The target is the GIN domain-containing auto-transporter adhesin head protein of Collinsella, and the sequence used here may be just one domain of it. The binding site combines a largely hydrophobic patch of strands with loops that carry both greasy and charged side chains.

Target sequence: MLEGTYAVSAQTPVGSKRGEVTFSHGANGALRAVLNVRGLNIALSSARAEGDFFELSGTISHVLMGKVPFTCTGSVEGDRLIATARSGSVSISLSGMRKELSGRTA

The binder is an antibody Fv, which starts as: VH: EVQLVQSGAEVKKPGSSVKVSCKASGYIFTDYDIHWVRQAPGQGLEWIGEIDPEYGDTKYNQKFKDRATLTVDKSTSTAYMELSSLRSEDTAVYYCARNVEFLGLLLLDVWGQGTLVTVSS VL: DIQMTQSPSSVSASVGDRVTITCKASQSINNYLAWYQQKPGKSPKLLIYKAGGRRSGVPSRFSDSGSGTDFTLTISSLQPEDFATYFCQQYYGGQMTFGGGTKVEIK

A model of the two together, with the target as the first chain:
């Protein structure tokens, strides 16, 4: 799984929403992920990867809906991220691009 | 406590413009879209448009796109709706409302108190 | 644009009555519908939305049903505080529209 931060947008029936996802690895080599989407409070409980594919699970805390479980599956190809988040019968497409890593003139 | 507080009532002549303010408090202003909805006396609700306060992106009801302008001031957490070329049929209560959307479901959970705009000669 | 046809436009009812309000969408909105209550001189108040969700403090006597194009709000036993105007609302397809409203009045 490629480490880094991706600027993502979620495609909804009423338009796109923006956010970020960050992948990293802990000391034991386990995948770690942080997903931030505007207006949502997201807590991941599971993150795993196989090659360029990943699967995230967790809950969304929403001011009206309370805690709602979700899964997010997707892949990275080069700098491009594509994923689908699902909760119950609702699914949302995500797409994104890797943000600049380090180095000013790269 | 989440609140949207609107500017006071206005009396306008036909052909003029009105600008209604909507000051948000109790939440992060840039996290949620603001929608504008009006209600003529004894009538139903009519959507005017929406604005994303972080990026300034707008979308309008086709009926209003040539006369309505939605803006925000992030520094004061205030949204504005300007309606130009006023007519008597624009007499209505104008509301702002916060959209707390969940996975594509649009939910207007907090509404301003309304601003009566009266257009008369 | 998706038109919302709400019926009836008014209903006269007594405390304890069952009241049913319907909204029909001109095309499928895939259950993306919300219901609002408005009392005279007040702003609309969000009541019920998709998947049986309801605003904190909304009584269980309010329920919704339907899918696709046909949606219903039911008040199972009308109370004095329920006399108000009710609106359905959709935003599926990028243009928000409301039903024409249903005024629930004392018989």
């Amino acid at each position: 799984m490629l480490e880094g931060t991706y600027a993502v947008s979620a495609q909804t029936p009423v338009g796109s929403k923006r956010g970020e996802v960050t992948f990293s690895h802990g000391a034991n080599g386990a995948l770690r992920a942080v997903l931030n989407v505007r207006g949502l409070n997201i807590a991941l409980s599971s993150a795993r990867a196989e090659g360029d594919f990943f699967e995230l699970s967790g809950t969304i805390s929403h001011v009206l809906m309370g805690k709602v479980p979700f899964t997010c599956t997707g892949s990275v190809e080069g700098d491009r991220l594509i994923a689908t988040a699902r909760s119950g019968s609702v699914s949302i497409s995500l797409s994104g691009m890797r943000k600049e890593l380090s180095g000013r003139t790269a | 406590e989440v609140q949207l507080v609107q500017s006071g009532a206005e009396v306008k002549k036909p052909g003029s413009s009105v600008k209604v303010s909507c000051k948000a408090s109790g939440y992060i202003f840039t996290d949620y879209d603001i929608h504008w909805v009006r209600q003529a006396p004894g009538q139903g609700l009519e959507w005017i448009g929406e604005i994303d306060p972080e990026y300034g992106d707008t979308k309008y009801n086709q009926k209003f796109k040539d006369r309505a302008t939605l803006t925000v001031d992030k520094s004061t957490s205030t949204a504005y709706m300007e309606l130009s070329s006023l007519r008597s049929e624009d007499t209505a209560v104008y509301y702002c409302a916060r959209n707390v959307e969940f996975l594509g479901l649009l939910l207007l959970d907090v509404w301003g108190q309304g601003t009566l705009v009266t257009v008369s000669s | 644009d998706i038109q919302m046809t709400q019926s009836p436009s008014s209903v006269s009812a007594s405390v304890g009555d069952r009241v049913t309000i319907t909204c029909k969408a001109s095309q499928s909105i895939n259950n993306y519908l919300a219901w609002y209550q408005q009392k005279p001189g007040k702003s609309p108040k969000l009541l019920i939305y998709k998947a049986g969700g309801r605003r904190s403090g909304v009584p269980s006597r309010f329920s919704d049903s339907g899918s696709g194009t046909d949606f219903t709000l039911t008040i199972s036993s009308l109370q004095p505080e329920d006399f108000a105007t009710y609106f359905c609302q959709q935003y599926y397809g990028g243009q928000m529209t409301f039903g024409g409203g249903t005024k629930v009045e004392i018989k």

All structures and effects on binding here come from a structure prediction model, so they are plausible guesses rather than measurements. Heavy and light chain residues carry the prefixes H: and L:, while residues without a prefix belong to the target. Numbering runs sequentially along each chain. Each step modifies the baseline, meaning the best design so far.

## Step 1: H:32 and H:103

Substituting Y to F at position H:32 and L to F at position H:103 is expected to help, and the pair becomes the baseline. In CDR-H3, the leucine touches V90 and I92, whereas H:F103 also reaches I60, A85, R86, S87 and S91. The broad ring plausibly covers this strand surface better. H:F32 stays against G39, and H:D31 loses a backbone hydrogen bond to R38.

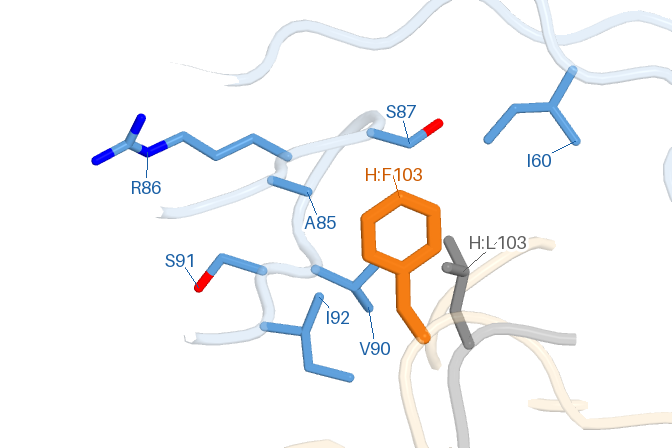
L to F at H:103, with the old side chain gray, the new one orange, and target residues including I60, V90 and I92 blue. Dashes in these pictures mark polar contacts in a single prediction; some don't hold up in repeat predictions, and the text doesn't count them.

## Step 2: L:52, L:93 and L:94

The substitutions are G to L at position L:52, G to N at position L:93 and G to L at position L:94. Together they are expected to help, and all are kept. The glycines offered almost no contact. Now H:F103's neighbor V90 also meets L:L52, as does M65, while L:L94 rests on V14 and forms a backbone-to-backbone hydrogen bond with P13. L:N93 only grazes that loop. Burying more hydrophobic surface probably contributes.

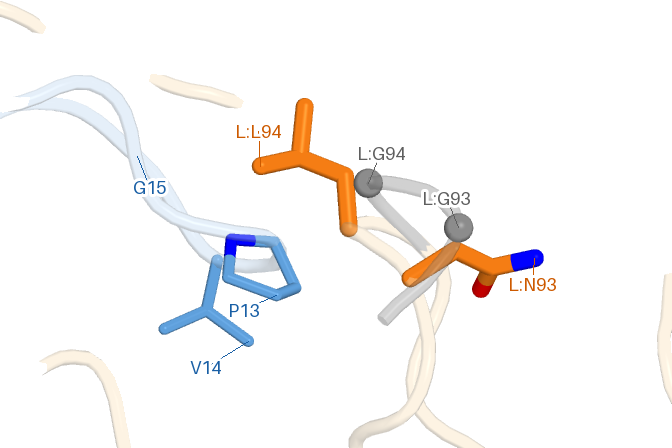
G to L at L:94 and G to N at L:93, beside P13, V14 and G15.

## Step 3: H:102 and H:105

F to L at position H:102, with L to I at position H:105, is expected to help and joins the baseline. H:L102 keeps the ring's contacts with I60, H62 and V68, trading M65 and S87 for L40. H:I105 settles against M65, where the earlier leucine only brushed V90. The new pair may share out this nonpolar surface more comfortably.

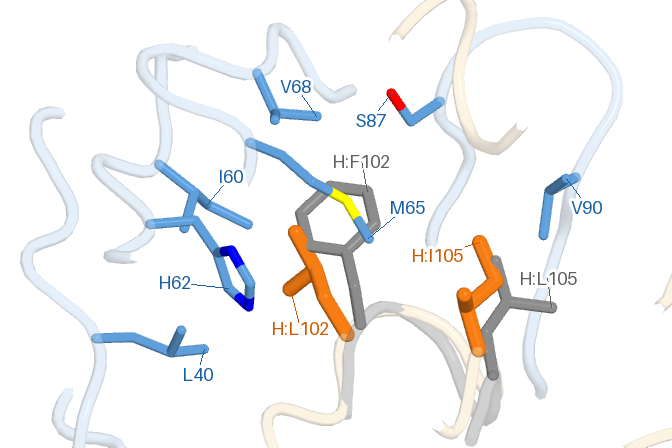
F to L at H:102 and L to I at H:105, among target residues including L40, I60, H62 and M65.

## Step 4: L:54 and L:93

Combining R to E at position L:54 with N to W at position L:93 is expected to hurt badly, so the baseline stands. The arginine lies on M65 and hydrogen bonds to the backbone of M65 and K67, which the glutamate scarcely reaches. H:V100 also loses its backbone hydrogen bond to H62. L:W93 adds bulk without improving contact with P13 or V14, so either substitution could be responsible.

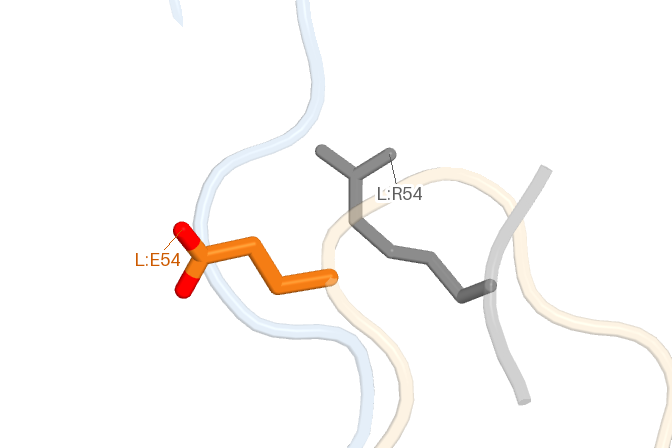
R to E at L:54, with the old binder laid onto the new pose.

## Step 5: H:30, H:106 and L:54

T to Y at position H:30, L to Q at position H:106 and R to D at position L:54 are expected to make little difference, and are not kept. H:Y30 gives up a backbone hydrogen bond to R38, but H:E54 gains a salt bridge there. H:Q106 still touches V14, and L:D54 bonds to the backbone of M65 and K67. Gains and losses seem to cancel, and negative charge at L:54 looks insufficient to explain step 4.

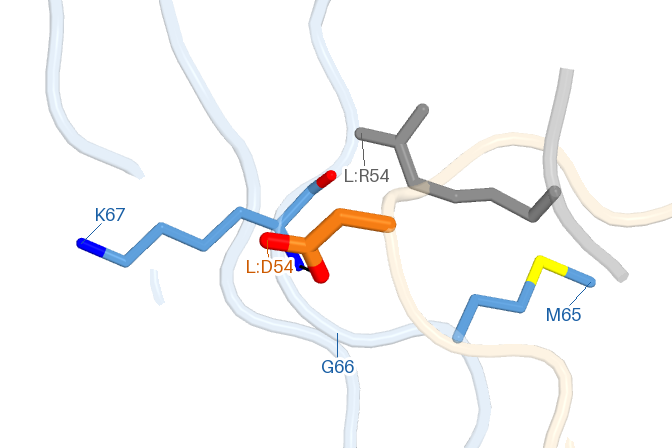
R to D at L:54 near M65, G66 and K67, with the old binder laid onto the new pose.

## Step 6: H:98 and L:93

Next come R to F at position H:98 and N to L at position L:93. They are expected to hurt severely and are dropped. The model cannot place this binder reliably, leaving no new contacts to inspect. Both original residues make only glancing contact, H:R98 with V63 and L:N93 with P13 and V14, so their value may lie in shaping the antibody's loops.

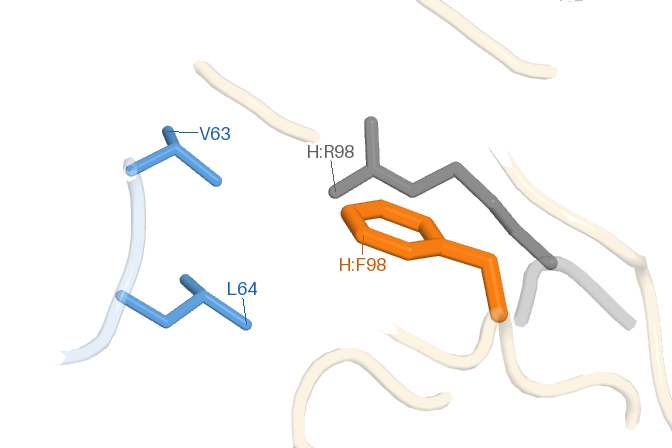
R to F at H:98, with V63 and L64.

## Step 7: H:99 and L:92

N to G at position H:99 plus Y to W at position L:92 is expected to help, giving a new baseline. Direct contacts do not explain why: H:99 has no stable partner before or after, and L:92 still just skims P13 and V14. Nearby, the backbone hydrogen bond to H62 passes from H:V100 to H:E101, and H:L102 picks up M65. Perhaps glycine lets CDR-H3 settle differently.

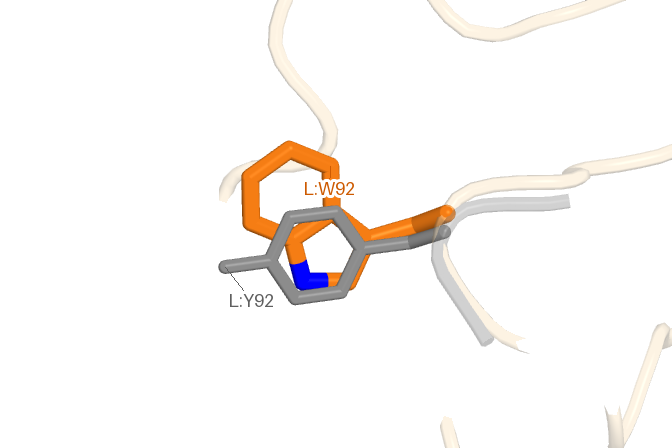
Y to W at L:92.

## Step 8: H:54 and H:101

With E to D at position H:54 and E to T at position H:101, binding is expected to stay about level, and the baseline is unchanged. H:D54 adds a salt bridge to the existing contact with R38. H:T101 retains the backbone hydrogen bond to H62 but loses the longer glutamate's hydrogen bond to T12 and contact with V14. One change may offset the other.

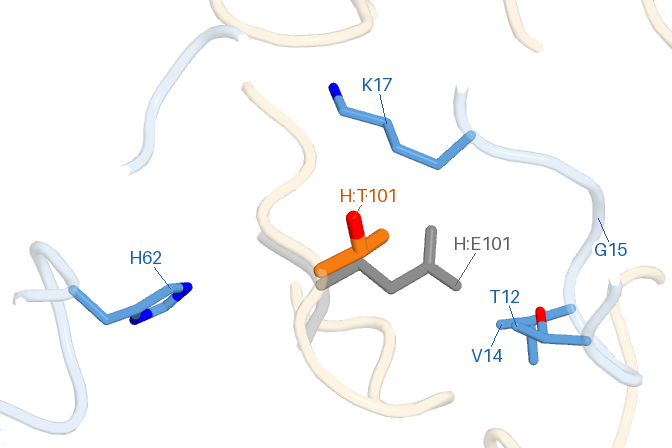
E to T at H:101, with T12, V14, G15, K17 and H62.

## Step 9: H:57 and L:93

Changing D to E at position H:57 and N to G at position L:93 is expected to hurt, and neither is retained. Both acids form a salt bridge with R18. L:G93, however, loses the asparagine's faint target contact, and its neighbor L:L94 loses the backbone hydrogen bond with P13. A more flexible CDR-L3 is a possible cause.

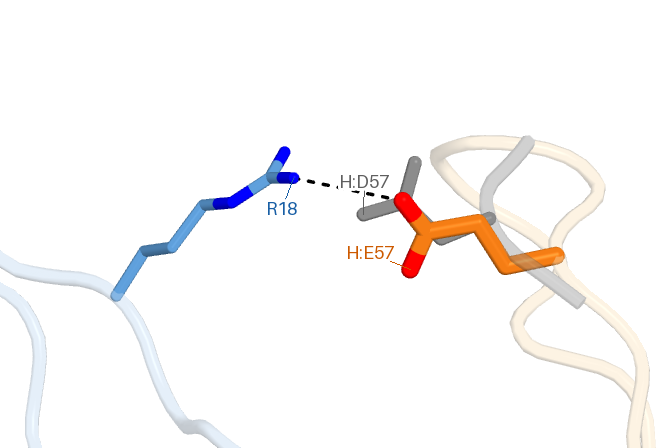
D to E at H:57, beside R18.

## Step 10: H:103 and H:107

F to I at position H:103 and L to F at position H:107 are expected to hurt greatly, and are discarded. No trustworthy pose emerges. In the baseline, H:F103 spans the strand patch, including I60, F70, V90 and I92, while H:L107 leans on L64. Isoleucine may fill the first space poorly, or phenylalanine may crowd the second.

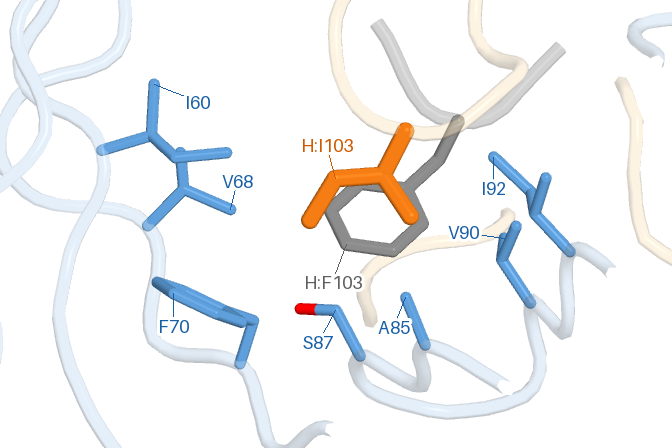
F to I at H:103, with target residues including I60, F70, V90 and I92.

## Step 11: H:104 and L:94

This step pairs G to I at position H:104 with L to W at position L:94. It is expected to hurt, so the baseline holds. L:W94 keeps the leucine's interactions, and H:I104 gains contact with V90. However, H:E101 lets go of T12 and V14, and H:F103 leaves F70. A side chain at H:104 may displace its neighbors.

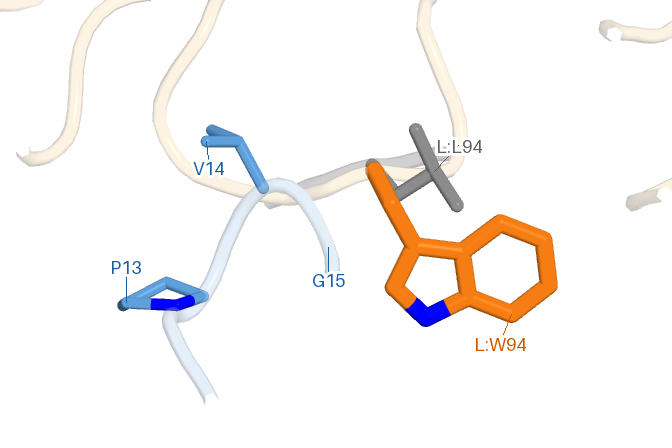
L to W at L:94, beside P13, V14 and G15.

## Step 12: H:100 and H:104

V to D at position H:100, alongside G to W at position H:104, is expected to hurt a great deal and is set aside. H:D100 hydrogen bonds to H62 but abandons the valine's hydrophobic contact with L64. H:W104 covers T12, V90 and I92, yet H:E101 again loses its bond to T12, and CDR-H1 loses contacts with R38 and G39. Crowding and a charge near greasy surface could both be costly.

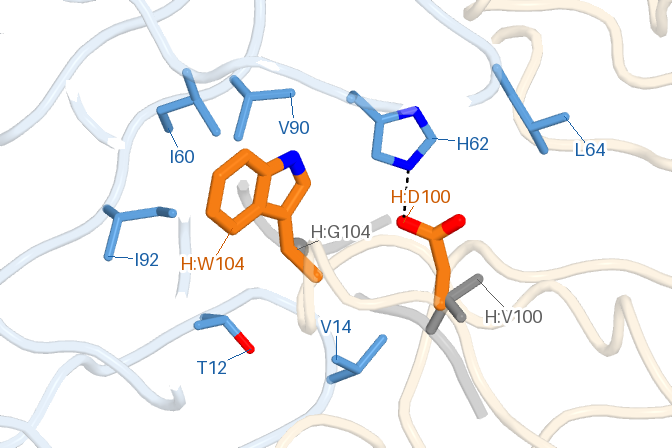
G to W at H:104 and V to D at H:100, with target residues including T12, H62, L64 and I92.

## Step 13: H:101 and L:94

Substituting E to Y at position H:101 and L to M at position L:94 is expected to hurt sharply, and both are dropped. H:Y101 touches V14 and K17 but lacks the glutamate's hydrogen bonds to T12 and H62. L:M94 no longer holds P13 or V14. The salt bridges from H:D52 to R38 and H:D57 to R18 also vanish as other acids take up R38, suggesting a wider shift in the interface.

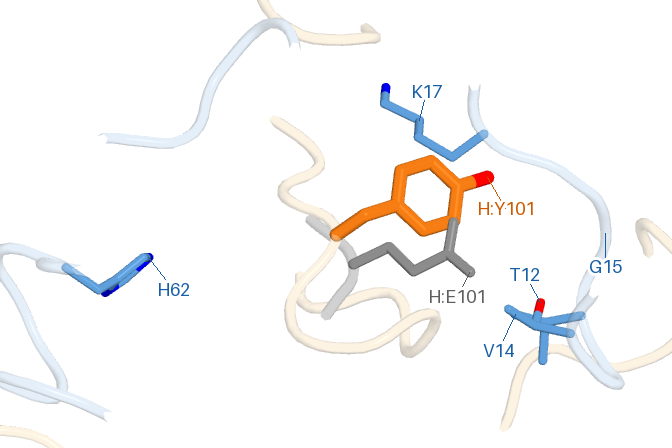
E to Y at H:101, with T12, V14, G15, K17 and H62.

## Step 14: H:54 and L:54

Together, E to Q at position H:54 and R to W at position L:54 are expected to hurt, leaving the baseline in place. Neutral H:Q54 hardly meets R38, perhaps because it lacks the glutamate's electrostatic attraction. L:W54 finds no lasting contact where the arginine bonded to the backbone of M65 and K67. Their separate costs cannot be told apart.

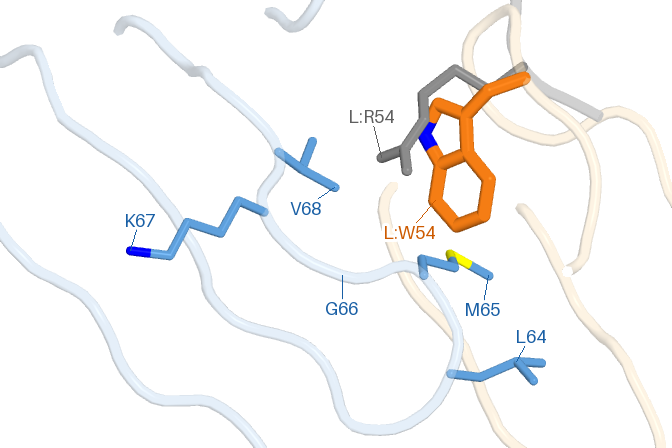
R to W at L:54, with the target stretch from L64 to V68.

## Step 15: H:105 and L:93

I to W at position H:105 and N to Y at position L:93 are expected to hurt substantially, and are not carried forward. Their own contacts barely change: H:105 stays on M65, and L:93 stays at the fringe of P13 and V14. Elsewhere, H:E101 loses its bond to T12 and the contacts around R38 reshuffle. The larger rings may disturb the fit indirectly.

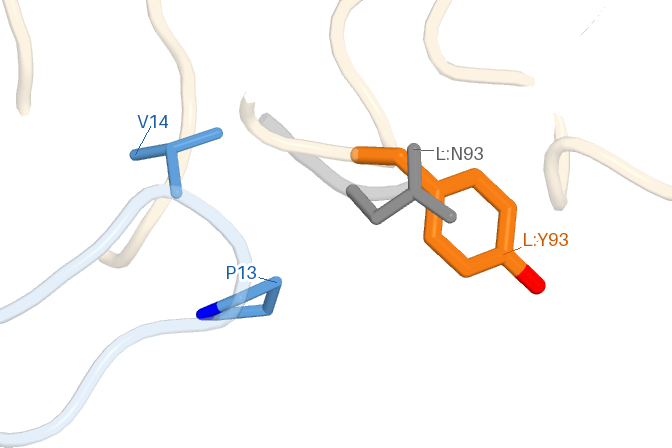
N to Y at L:93, near P13 and V14.

## Step 16: H:32 and L:93

F to Y at position H:32 and N to G at position L:93 restore two starting residues. The combination is expected to hurt and is rejected. Either ring at H:32 touches G39 and V63, and L:93 remains marginal, so direct contacts offer little explanation. H:E101 does lose V14. The glycine shared with step 9 hints that asparagine suits L:93 better.

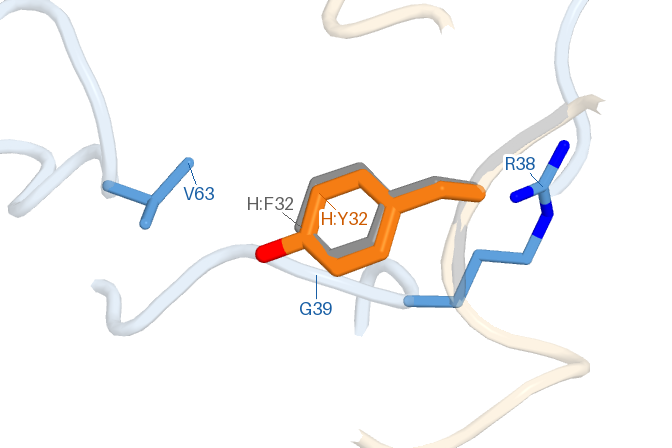
F to Y at H:32, with R38, G39 and V63.

## Step 17: H:57 and H:107

D to R at position H:57, with L to A at position H:107, is expected to hurt heavily, and the baseline stays. The salt bridge with R18 gives way to two positive charges close together. Alanine, meanwhile, is too short to maintain the leucine's contact with L64. Repulsion and lost hydrophobic contact are both likely contributors.

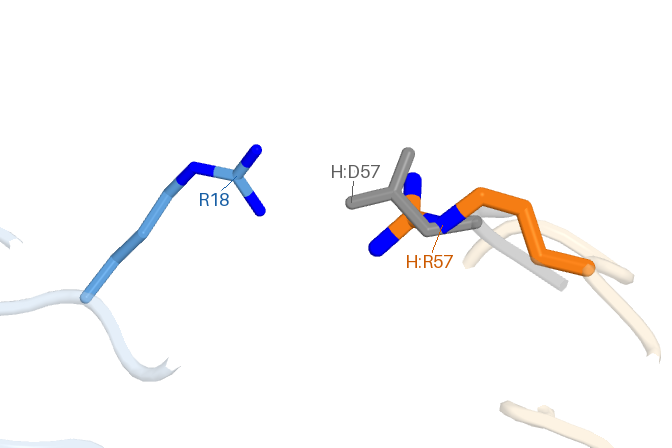
D to R at H:57, beside R18.

## Step 18: H:57 and L:54

D to E at position H:57 and R to K at position L:54 are expected to help, and both enter the baseline. H:E57 preserves the salt bridge with R18, while L:K54 gives up the arginine's hydrogen bonds and only brushes M65. The contacts do not account for the gain. They do suggest that those bonds are dispensable, and the outcome points toward L:G93 as the problem in step 9.

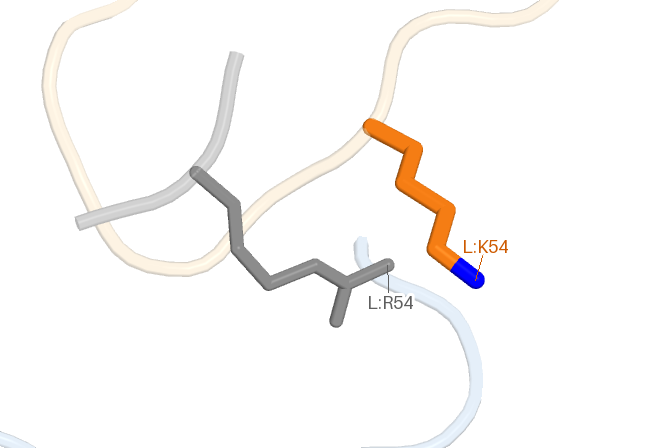
R to K at L:54, with the old binder laid onto the new pose.

## The resulting design

The best design is the one from step 18, which also carries the substitutions of steps 1, 2, 3 and 7. It is predicted to be a far better binder than the start, with a confidently modelled interface.

Final sequence: VH: EVQLVQSGAEVKKPGSSVKVSCKASGYIFTDFDIHWVRQAPGQGLEWIGEIDPEYGETKYNQKFKDRATLTVDKSTSTAYMELSSLRSEDTAVYYCARGVELFGILLLDVWGQGTLVTVSS VL: DIQMTQSPSSVSASVGDRVTITCKASQSINNYLAWYQQKPGKSPKLLIYKALGKRSGVPSRFSDSGSGTDFTLTISSLQPEDFATYFCQQYWNLQMTFGGGTKVEIK

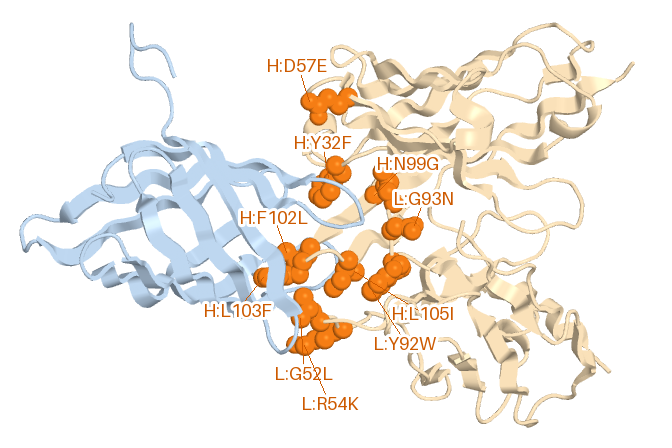
The whole final complex, with the target pale blue, the binder pale orange, and side chains that differ from the start as orange spheres.

## What this target wants

The predictions favor a hydrophobic center built on CDR-H3, although substitutions always come in groups here, so preferences at single positions are inferences. Phenylalanine at H:103 covers the strand patch around I60, F70, V90 and I92. Aliphatic side chains at H:100, H:102, H:105 and H:107 fit around H62, L64 and M65, supported by L:Y49, with L:L52 on V68 and H:F32 on G39 and V63.

Around that center, the predictions favor acids facing the target's arginines: H:52 and H:54 near R38, and H:57 at R18. The loop from T12 to V14 is best served by leucine at L:94 and glutamate at H:101, each combining hydrogen bonding with contact on V14. Residues with little contact also appear to matter, with glycine at H:99 and H:104, arginine at H:98 and asparagine at L:93 all present in the best design.

The predictions argue against positive charge facing R18, bulky residues at H:104 or L:93, and replacing the aliphatic residues around L64 and M65 with charged, tiny or aromatic ones. An added contact is not expected to pay if it pulls neighboring residues away from theirs.